Fitting a nanobody to a helical surface of kilB

How does a binder grip a surface made largely of threonines, small nonpolar side chains and very few charges? That is the problem posed by this mostly helical site on the Streptomyces protein kilB. All structures and binding effects here come from computation, not measurement.

Target sequence: MRSSVTAVIGTLLGSITTYGRQQRTARTRRTEVRTTTRQYEDTRQQLTTAVTDFIDAVGDHRMAACHCEGLRLLDGGGGPAWRDAKARSRTTCAAITAPLTTVTVLAPALAGVAAEAATATYALPGAPNTEALDTLREDAMAAWLRFIAAAEDAGHFGA

Starting nanobody: QVQLQESGGGLVQPGGSLRLSCAASGSISSMLFTGWYRQDPGKGRELVALITSNGKTVYAGSVKGRFTISRDNAKNTVYLEMSSLKPEDTAVYYCNALRPYGDDGMAQFWGQGTQVTVSS

Predicted starting complex, target first:
């Protein structure tokens, strides 16, 4: 990753005339402000998109993982329905990683509640019985709702 | 199964420095995230710093410029260099890692915590 800010700063050091230096400094400051404003808006948009994608991905995975585990508990797993549900669960799990990473990098204050929401869905496989599965599902729902509330409080969701 | 063991906490005066270490029992190069959270009594854990799988570092705003996270993949160890410490940095510091587990999950691991106290 190369820094465009460093390149802009470097050109400021090249001026040797008072007039030329003033003109280059003014243009460079205006370019830096415009670049910084566009970068801020792009980052805010990336974060808003990642928050929405994260909420959807975690909700989808909670449902897919619960369905897969329900089938395993019902008939032991391994059949065609279970294999289809497991394949979907793998897909929904994979969808979490990118938005989780983006939220964590761009909004570190949300990192903890995001990790809790994601890992609560990761606990659903291997439930010992239906009652444990229901409890784990409720825990995952609660963690998911806490992330949504935190994202709303931070101004990244619900507008 | 990954075990995380913190060390390096202690009592330090304001403006002082500490270096925390977190030794992992497994490869940290495969973790999605590895880093540090801290917790005051009666509050939730907050992120202090972490390193992503690609080596990008992330810091809480309150510690940016004062703390530095690094890792040594050969030693499976993550470090937190803390400088310009303030009384509000007083907390239990926990090492944390998140890595893929199975085909459709991830595992989160926590250390036992190490106390950092910043006081005159």
């Amino acid at each position: 990753m190369r820094s465009s800010v460093t390149a802009v700063i470097g050109t400021l050091l090249g001026s040797i005339t008072t007039y030329g230096r003033q003109q280059r400094t003014a243009r460079t400051r205006r370019t830096e402000v415009r670049t910084t404003t566009r970068q801020y808006e792009d980052t805010r948009q990336q974060l808003t998109t990642a928050v929405t994608d994260f909420i959807d991905a975690v909700g989808d995975h909670r449902m897919a993982a619960c369905h897969c585990e329900g089938l395993r508990l019902l008939d032991g797993g391994g059949g065609p329905a279970w294999r289809d549900a497991k394949a979907r669960s793998r897909t929904t799990c994979a969808a979490i990683t990118a938005p989780l990473t983006t939220v964590t990098v761009l909004a570190p204050a949300l990192a903890g509640v995001a990790a809790e929401a994601a890992t609560a869905t990761y606990a659903l496989p291997g439930a010992p019985n239906t009652e444990a599965l229901d409890t784990l599902r409720e825990d995952a729902m609660a963690a998911w709702l806490r992330f949504i509330a935190a994202a709303e409080d931070a101004g990244h969701f619900g507008a | 199964q990954v075990q995380l063991q913190e060390s390096g906490g202690g009592l330090v005066q304001p403006g002082g420095s500490l270096r925390l270490s977190c030794a992992a029992s497994g490869s940290i190069s495969s973790m999605l995230f590895t880093g540090w959270y801290r917790q005051d009594p009666g509050k939730g854990r907050e992120l202090v710093a972490l390193i992503t799988s690609n080596g990008k570092t992330v810091y809480a705003g309150s510690v940016k410029g004062r703390f530095t996270i690094s890792r040594d993949n050969a030693k499976n160890t993550v470090y937190l260099e803390m400088s310009s410490l303030k009384p509000e940095d007083t907390a239990v510091y926990y090492c944390n890692a998140l890595r893929p587990y199975g085909d459709d999950g991830m595992a989160q691991f926590w250390g036992q915590g190490t106390q950092v106290t910043v006081s005159s």

Numbering runs sequentially along each chain, not by an antibody scheme. Every swap is made in the working design, the best nanobody so far, and residues are the binder's unless marked as the target's.

1. Problem: F33 in CDR1 rests against target L100, T101 and T104. Does F33Y retain less affinity than the working design? Solution: Yes, far less is predicted. No reliable binding pose emerges, suggesting that the added hydroxyl is hard to accommodate.

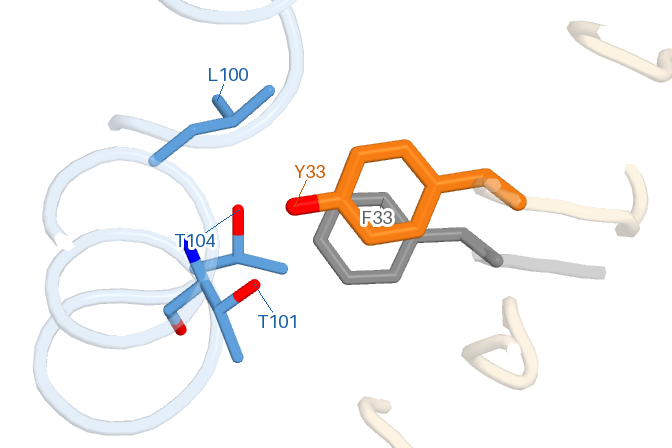
F33Y beside target L100, T101 and T104, with the old side chain gray, the new one orange and target residues blue. In every panel, a dashed line is a polar contact in that particular model; the description keeps to bonds found in a majority of the models.

2. Problem: T52 in CDR2 grazes target V105. With T52F, would the complex be more or less stable? Solution: Much less stable, by prediction. The binder has no dependable placement, perhaps because the ring needs more room than threonine.

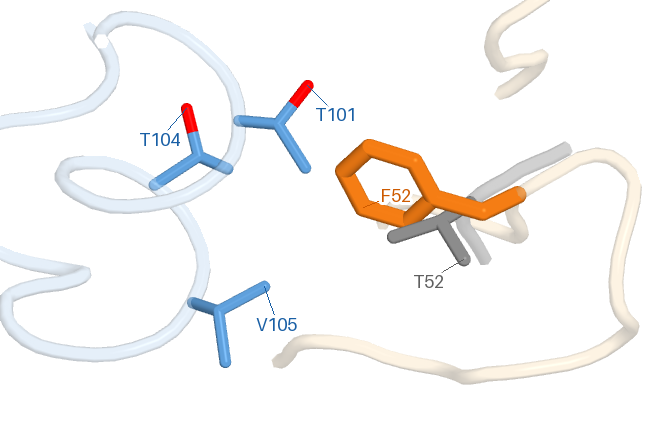
T52F near target T101, T104 and V105.

3. Problem: In CDR2, L50 packs against target T104, and K56 against target V105. Is L50D/K56F harmful or helpful? Solution: It is modelled as very harmful, leaving the pose uncertain. Burying aspartate's charge is a plausible cost, but the two swaps are not separated here.

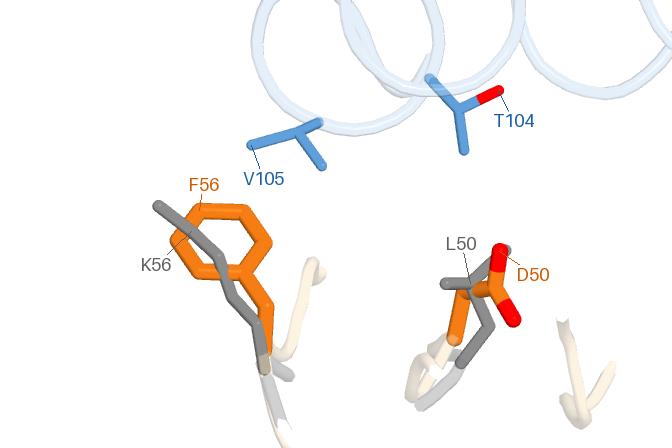
L50D/K56F overlaid on the earlier pose, with target T104 and V105.

4. Problem: L50N alone replaces the leucine lying against target T104. Should you expect a boost in binding? Solution: No, expect a steep decline, with no convincing complex. Asparagine is uncharged and roughly leucine's size, so the position probably needs nonpolar character.

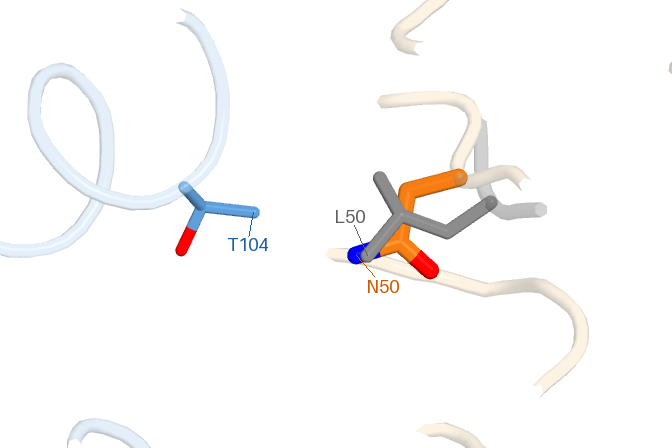
L50N next to target T104.

5. Problem: V58 in CDR2 sits against target V105 and P108, while G105 in CDR3 skims target C93 and Y122. Does V58L/G105A retain less affinity? Solution: Yes, predicted affinity falls sharply and the pose is unresolved. Both swaps add bulk, and either could crowd the interface.

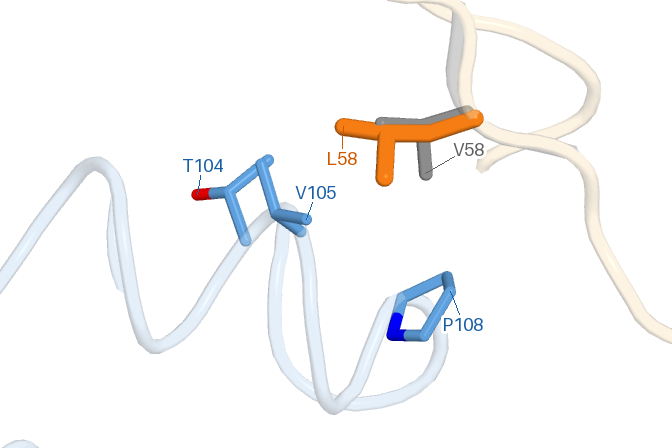
V58L overlaid on the earlier pose, with target T104, V105 and P108.

6. Problem: L98 in CDR3 lightly touches target L100 and T119. Would L98N make the complex more or less stable? Solution: Far less stable in the model, with no trustworthy pose. Despite its light contact, leucine may complete a nonpolar patch or support the loop.

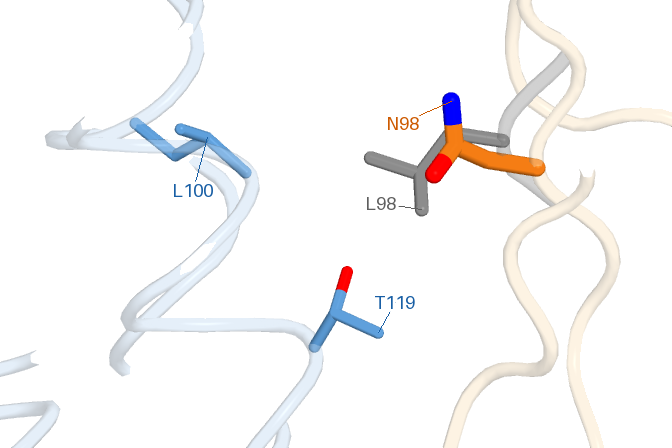
L98N near target L100 and T119.

7. Problem: Q108 in CDR3 lies against target T119. Is Q108R harmful or helpful? Solution: Strongly harmful, the computation suggests. The binder cannot be placed reliably, possibly because a longer, charged side chain suits this stretch of helix poorly.

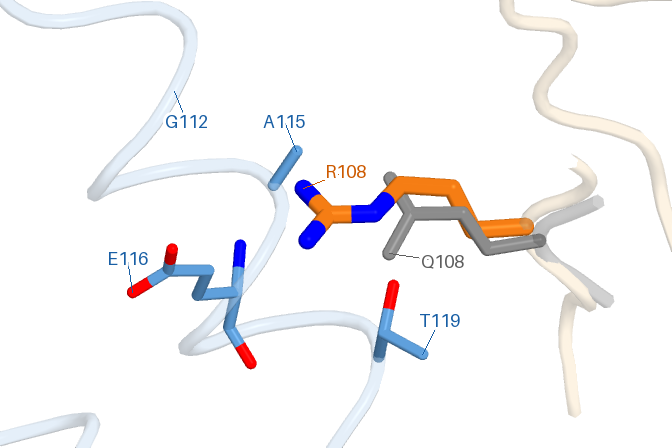
Q108R with target G112, A115, E116 and T119.

8. Problem: G105 just reaches target C93 and Y122. Should you expect G105L to boost binding? Solution: No, expect a large drop and no settled pose. Leucine may not fit, or the loop may need glycine's backbone freedom. Either reading is consistent with the alanine in trial 5.

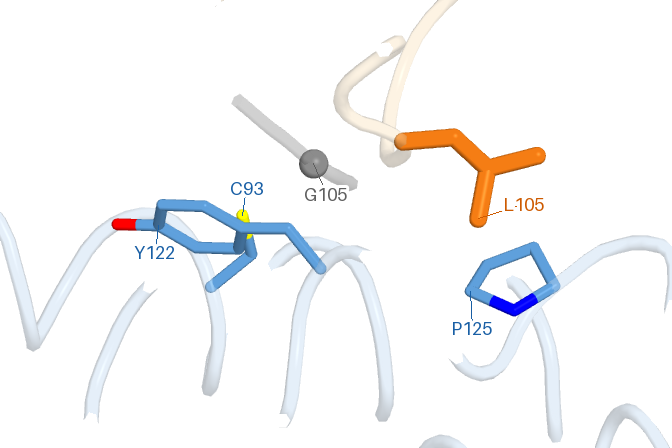
G105L near target C93, Y122 and P125.

9. Problem: D104 in CDR3 packs against target K86, S89 and R90. It forms a salt bridge with that lysine, a hydrogen bond with that serine and a backbone hydrogen bond with target H61. Does D104Q retain less affinity? Solution: Yes, much less is predicted, and no clear pose remains. Losing the negative charge or lengthening the side chain may upset this polar network.

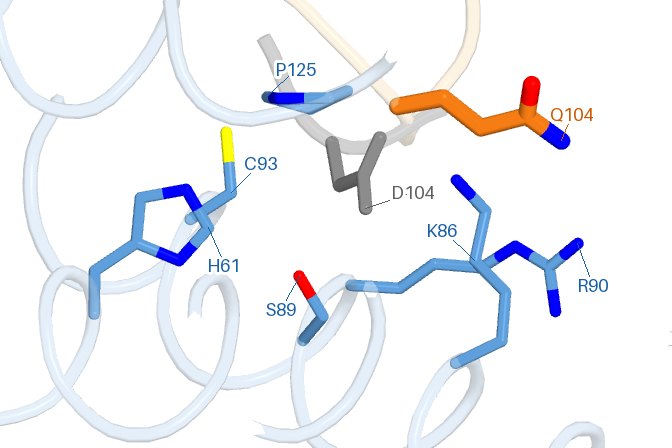
D104Q overlaid on the earlier pose, with target H61, K86, S89, R90, C93 and P125.

10. Problem: In CDR2, S53 has no consistent target contact, and K56 leans on target V105. With S53N/K56V, would the complex be more or less stable? Solution: More stable, by prediction, and both swaps join the working design. N53 makes no lasting contact, V56 only brushes target V105, and D104 stops packing against target S89. These contacts do not explain the gain, and neither swap can be credited alone.

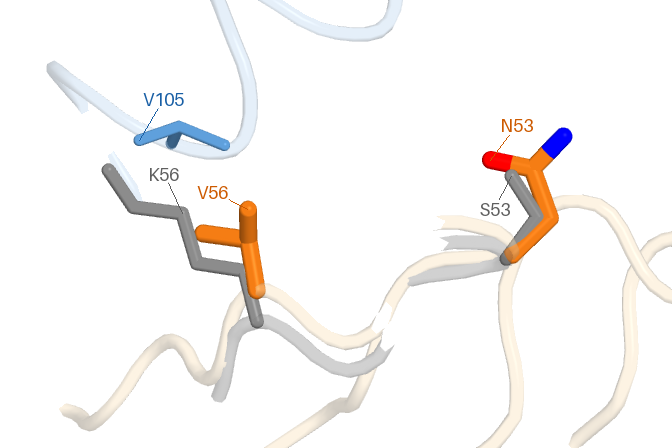
S53N/K56V with target V105.

11. Problem: R99 in CDR3 makes no regular contact with the target. Is R99E harmful or helpful? Solution: It is computed to be very harmful, with no reliable pose. Contacts offer no explanation, though reversing the charge might alter the loop's shape.

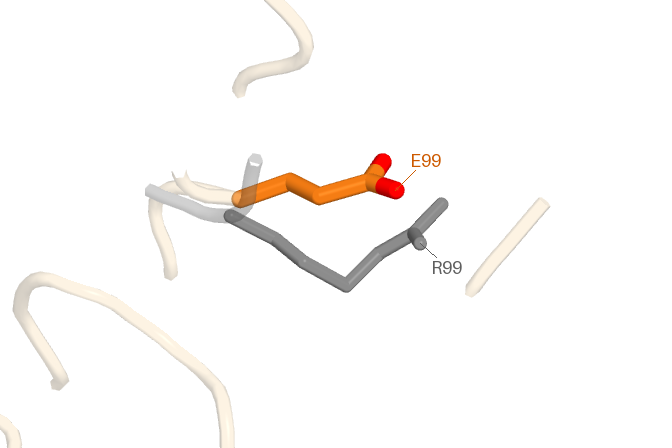
R99E overlaid on the earlier pose, with no target residue close enough to draw.

12. Problem: T34 in CDR1 has no persistent target contact. Should you expect T34I to boost binding? Solution: Yes, a boost is predicted, and the swap is kept. I34 also lacks a target partner, and D104 loses its hydrogen bond to target S89. The contacts leave the gain unexplained; better packing within the nanobody is one possibility.

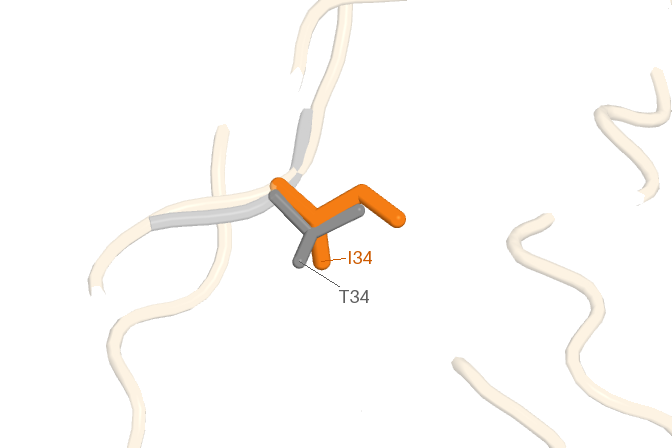
T34I, with no target residue near enough to show.

13. Problem: Y101 in CDR3 does not consistently touch the target. Does Y101P retain less affinity? Solution: No, it is predicted to hold more, and it is carried forward. P101 packs against target C93 and Y122, and A107 now meets that tyrosine too. D103 and D104 stop packing against target R90, and D104 loses its salt bridge to target K86. Proline may stiffen the loop in a shape whose nonpolar packing outweighs those losses.

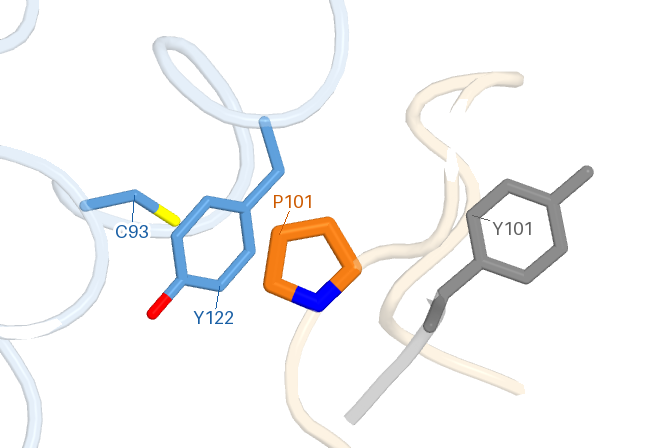
Y101P beside target C93 and Y122.

14. Problem: L32 in CDR1 rests on target T97, and Y59 in CDR2 grazes target P108. Would L32T/Y59D make the complex more or less stable? Solution: Much less stable, as modelled. T32 only skims target T97 and T101, while D59 brushes target P108. In the framework, Y37 loses its packing with target G112, and L47 with target A111. The interface seems to loosen, and either swap could be responsible.

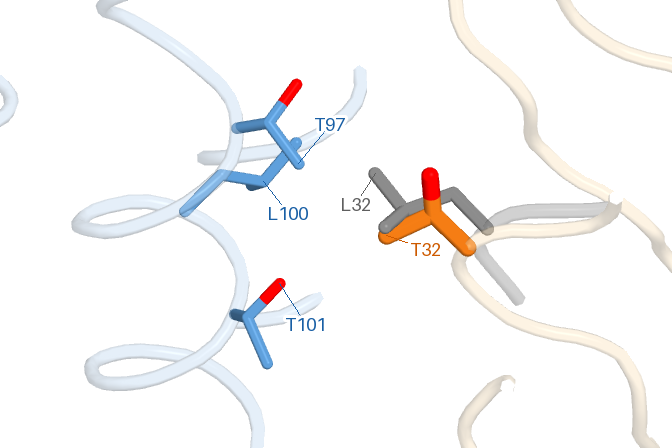
L32T near target T97, L100 and T101.

15. Problem: T52 still lightly contacts target V105. Is T52M harmful or helpful? Solution: Very harmful, by prediction. M52 packs against target T101 and M106 against target Y122, but P101 and A107 lose that tyrosine, and L50 loses target T104. The longer side chain apparently gains its contact by shifting the binder.

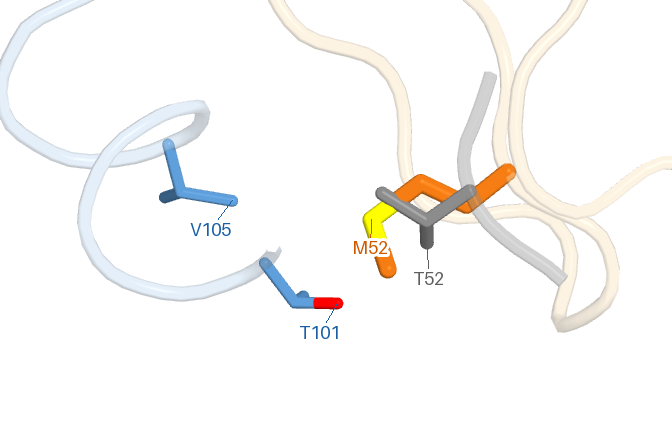
T52M with target T101 and V105.

16. Problem: T52R replaces the same threonine at the edge of target V105. Should you expect a boost in binding? Solution: No, expect a severe decline. R52 reaches target T101, but F33, L47 and L50 lose their packing with target L100, A111 and T104, respectively. As with phenylalanine and methionine, bulk is the likely trouble.

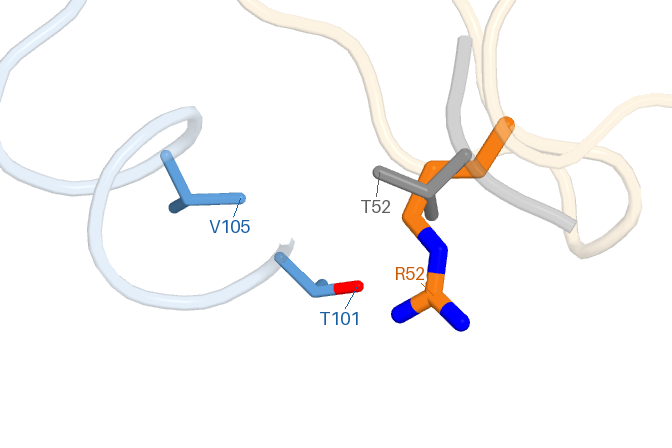
T52R with target T101 and V105.

17. Problem: F33 lies across target L100, T101 and T104. Does F33W retain less affinity? Solution: Yes, computed affinity is far lower, with no credible pose. Together with F33Y, this suggests a space that fits phenylalanine with little to spare.

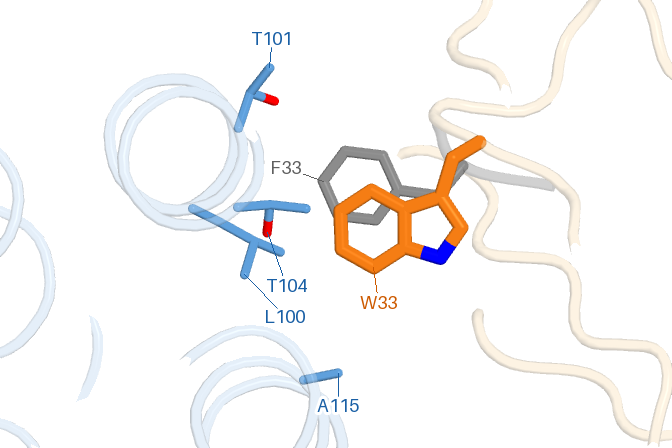
F33W among target L100, T101, T104 and A115.

The best design comes from trial 13 and carries T34I/S53N/K56V/Y101P. It is predicted to bind far better than the starting nanobody, and its interface is modelled with confidence.

Final sequence: QVQLQESGGGLVQPGGSLRLSCAASGSISSMLFIGWYRQDPGKGRELVALITNNGVTVYAGSVKGRFTISRDNAKNTVYLEMSSLKPEDTAVYYCNALRPPGDDGMAQFWGQGTQVTVSS

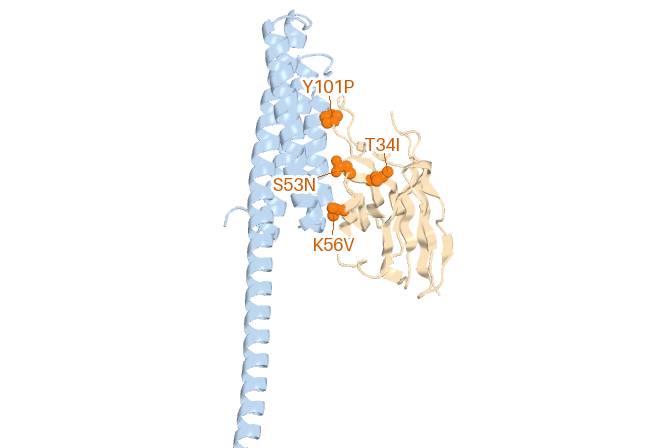
The whole final complex, with the target pale blue, the binder pale orange and the side chains changed by T34I/S53N/K56V/Y101P as orange spheres.

For this target, the predictions favor a closely fitted, mostly nonpolar binding face. They place phenylalanine at 33 against target L100, T101 and T104, leucines at 32 and 50 against target T97 and T104, and valine at 58 against target V105 and P108. Framework Y37 and L47, never varied, extend that face over target P108, A111 and G112. In CDR3, compact P101 and A107 meet target Y122, with the proline also on target C93, while neutral Q108 hydrogen-bonds to target T119. Isoleucine at 34 and the N53/V56 pair are favored despite little direct contact.

The predictions disfavor enlarging the ring at 33, adding bulk at 52 or 105, making 50 or 98 polar, putting arginine at 108 and reversing the charge at 99. They also prefer aspartate to glutamine at 104 in the starting loop, although its salt bridge is absent from the final design. Above all, they favor side chains that preserve the packing across the whole face over larger ones that gain a contact at its expense.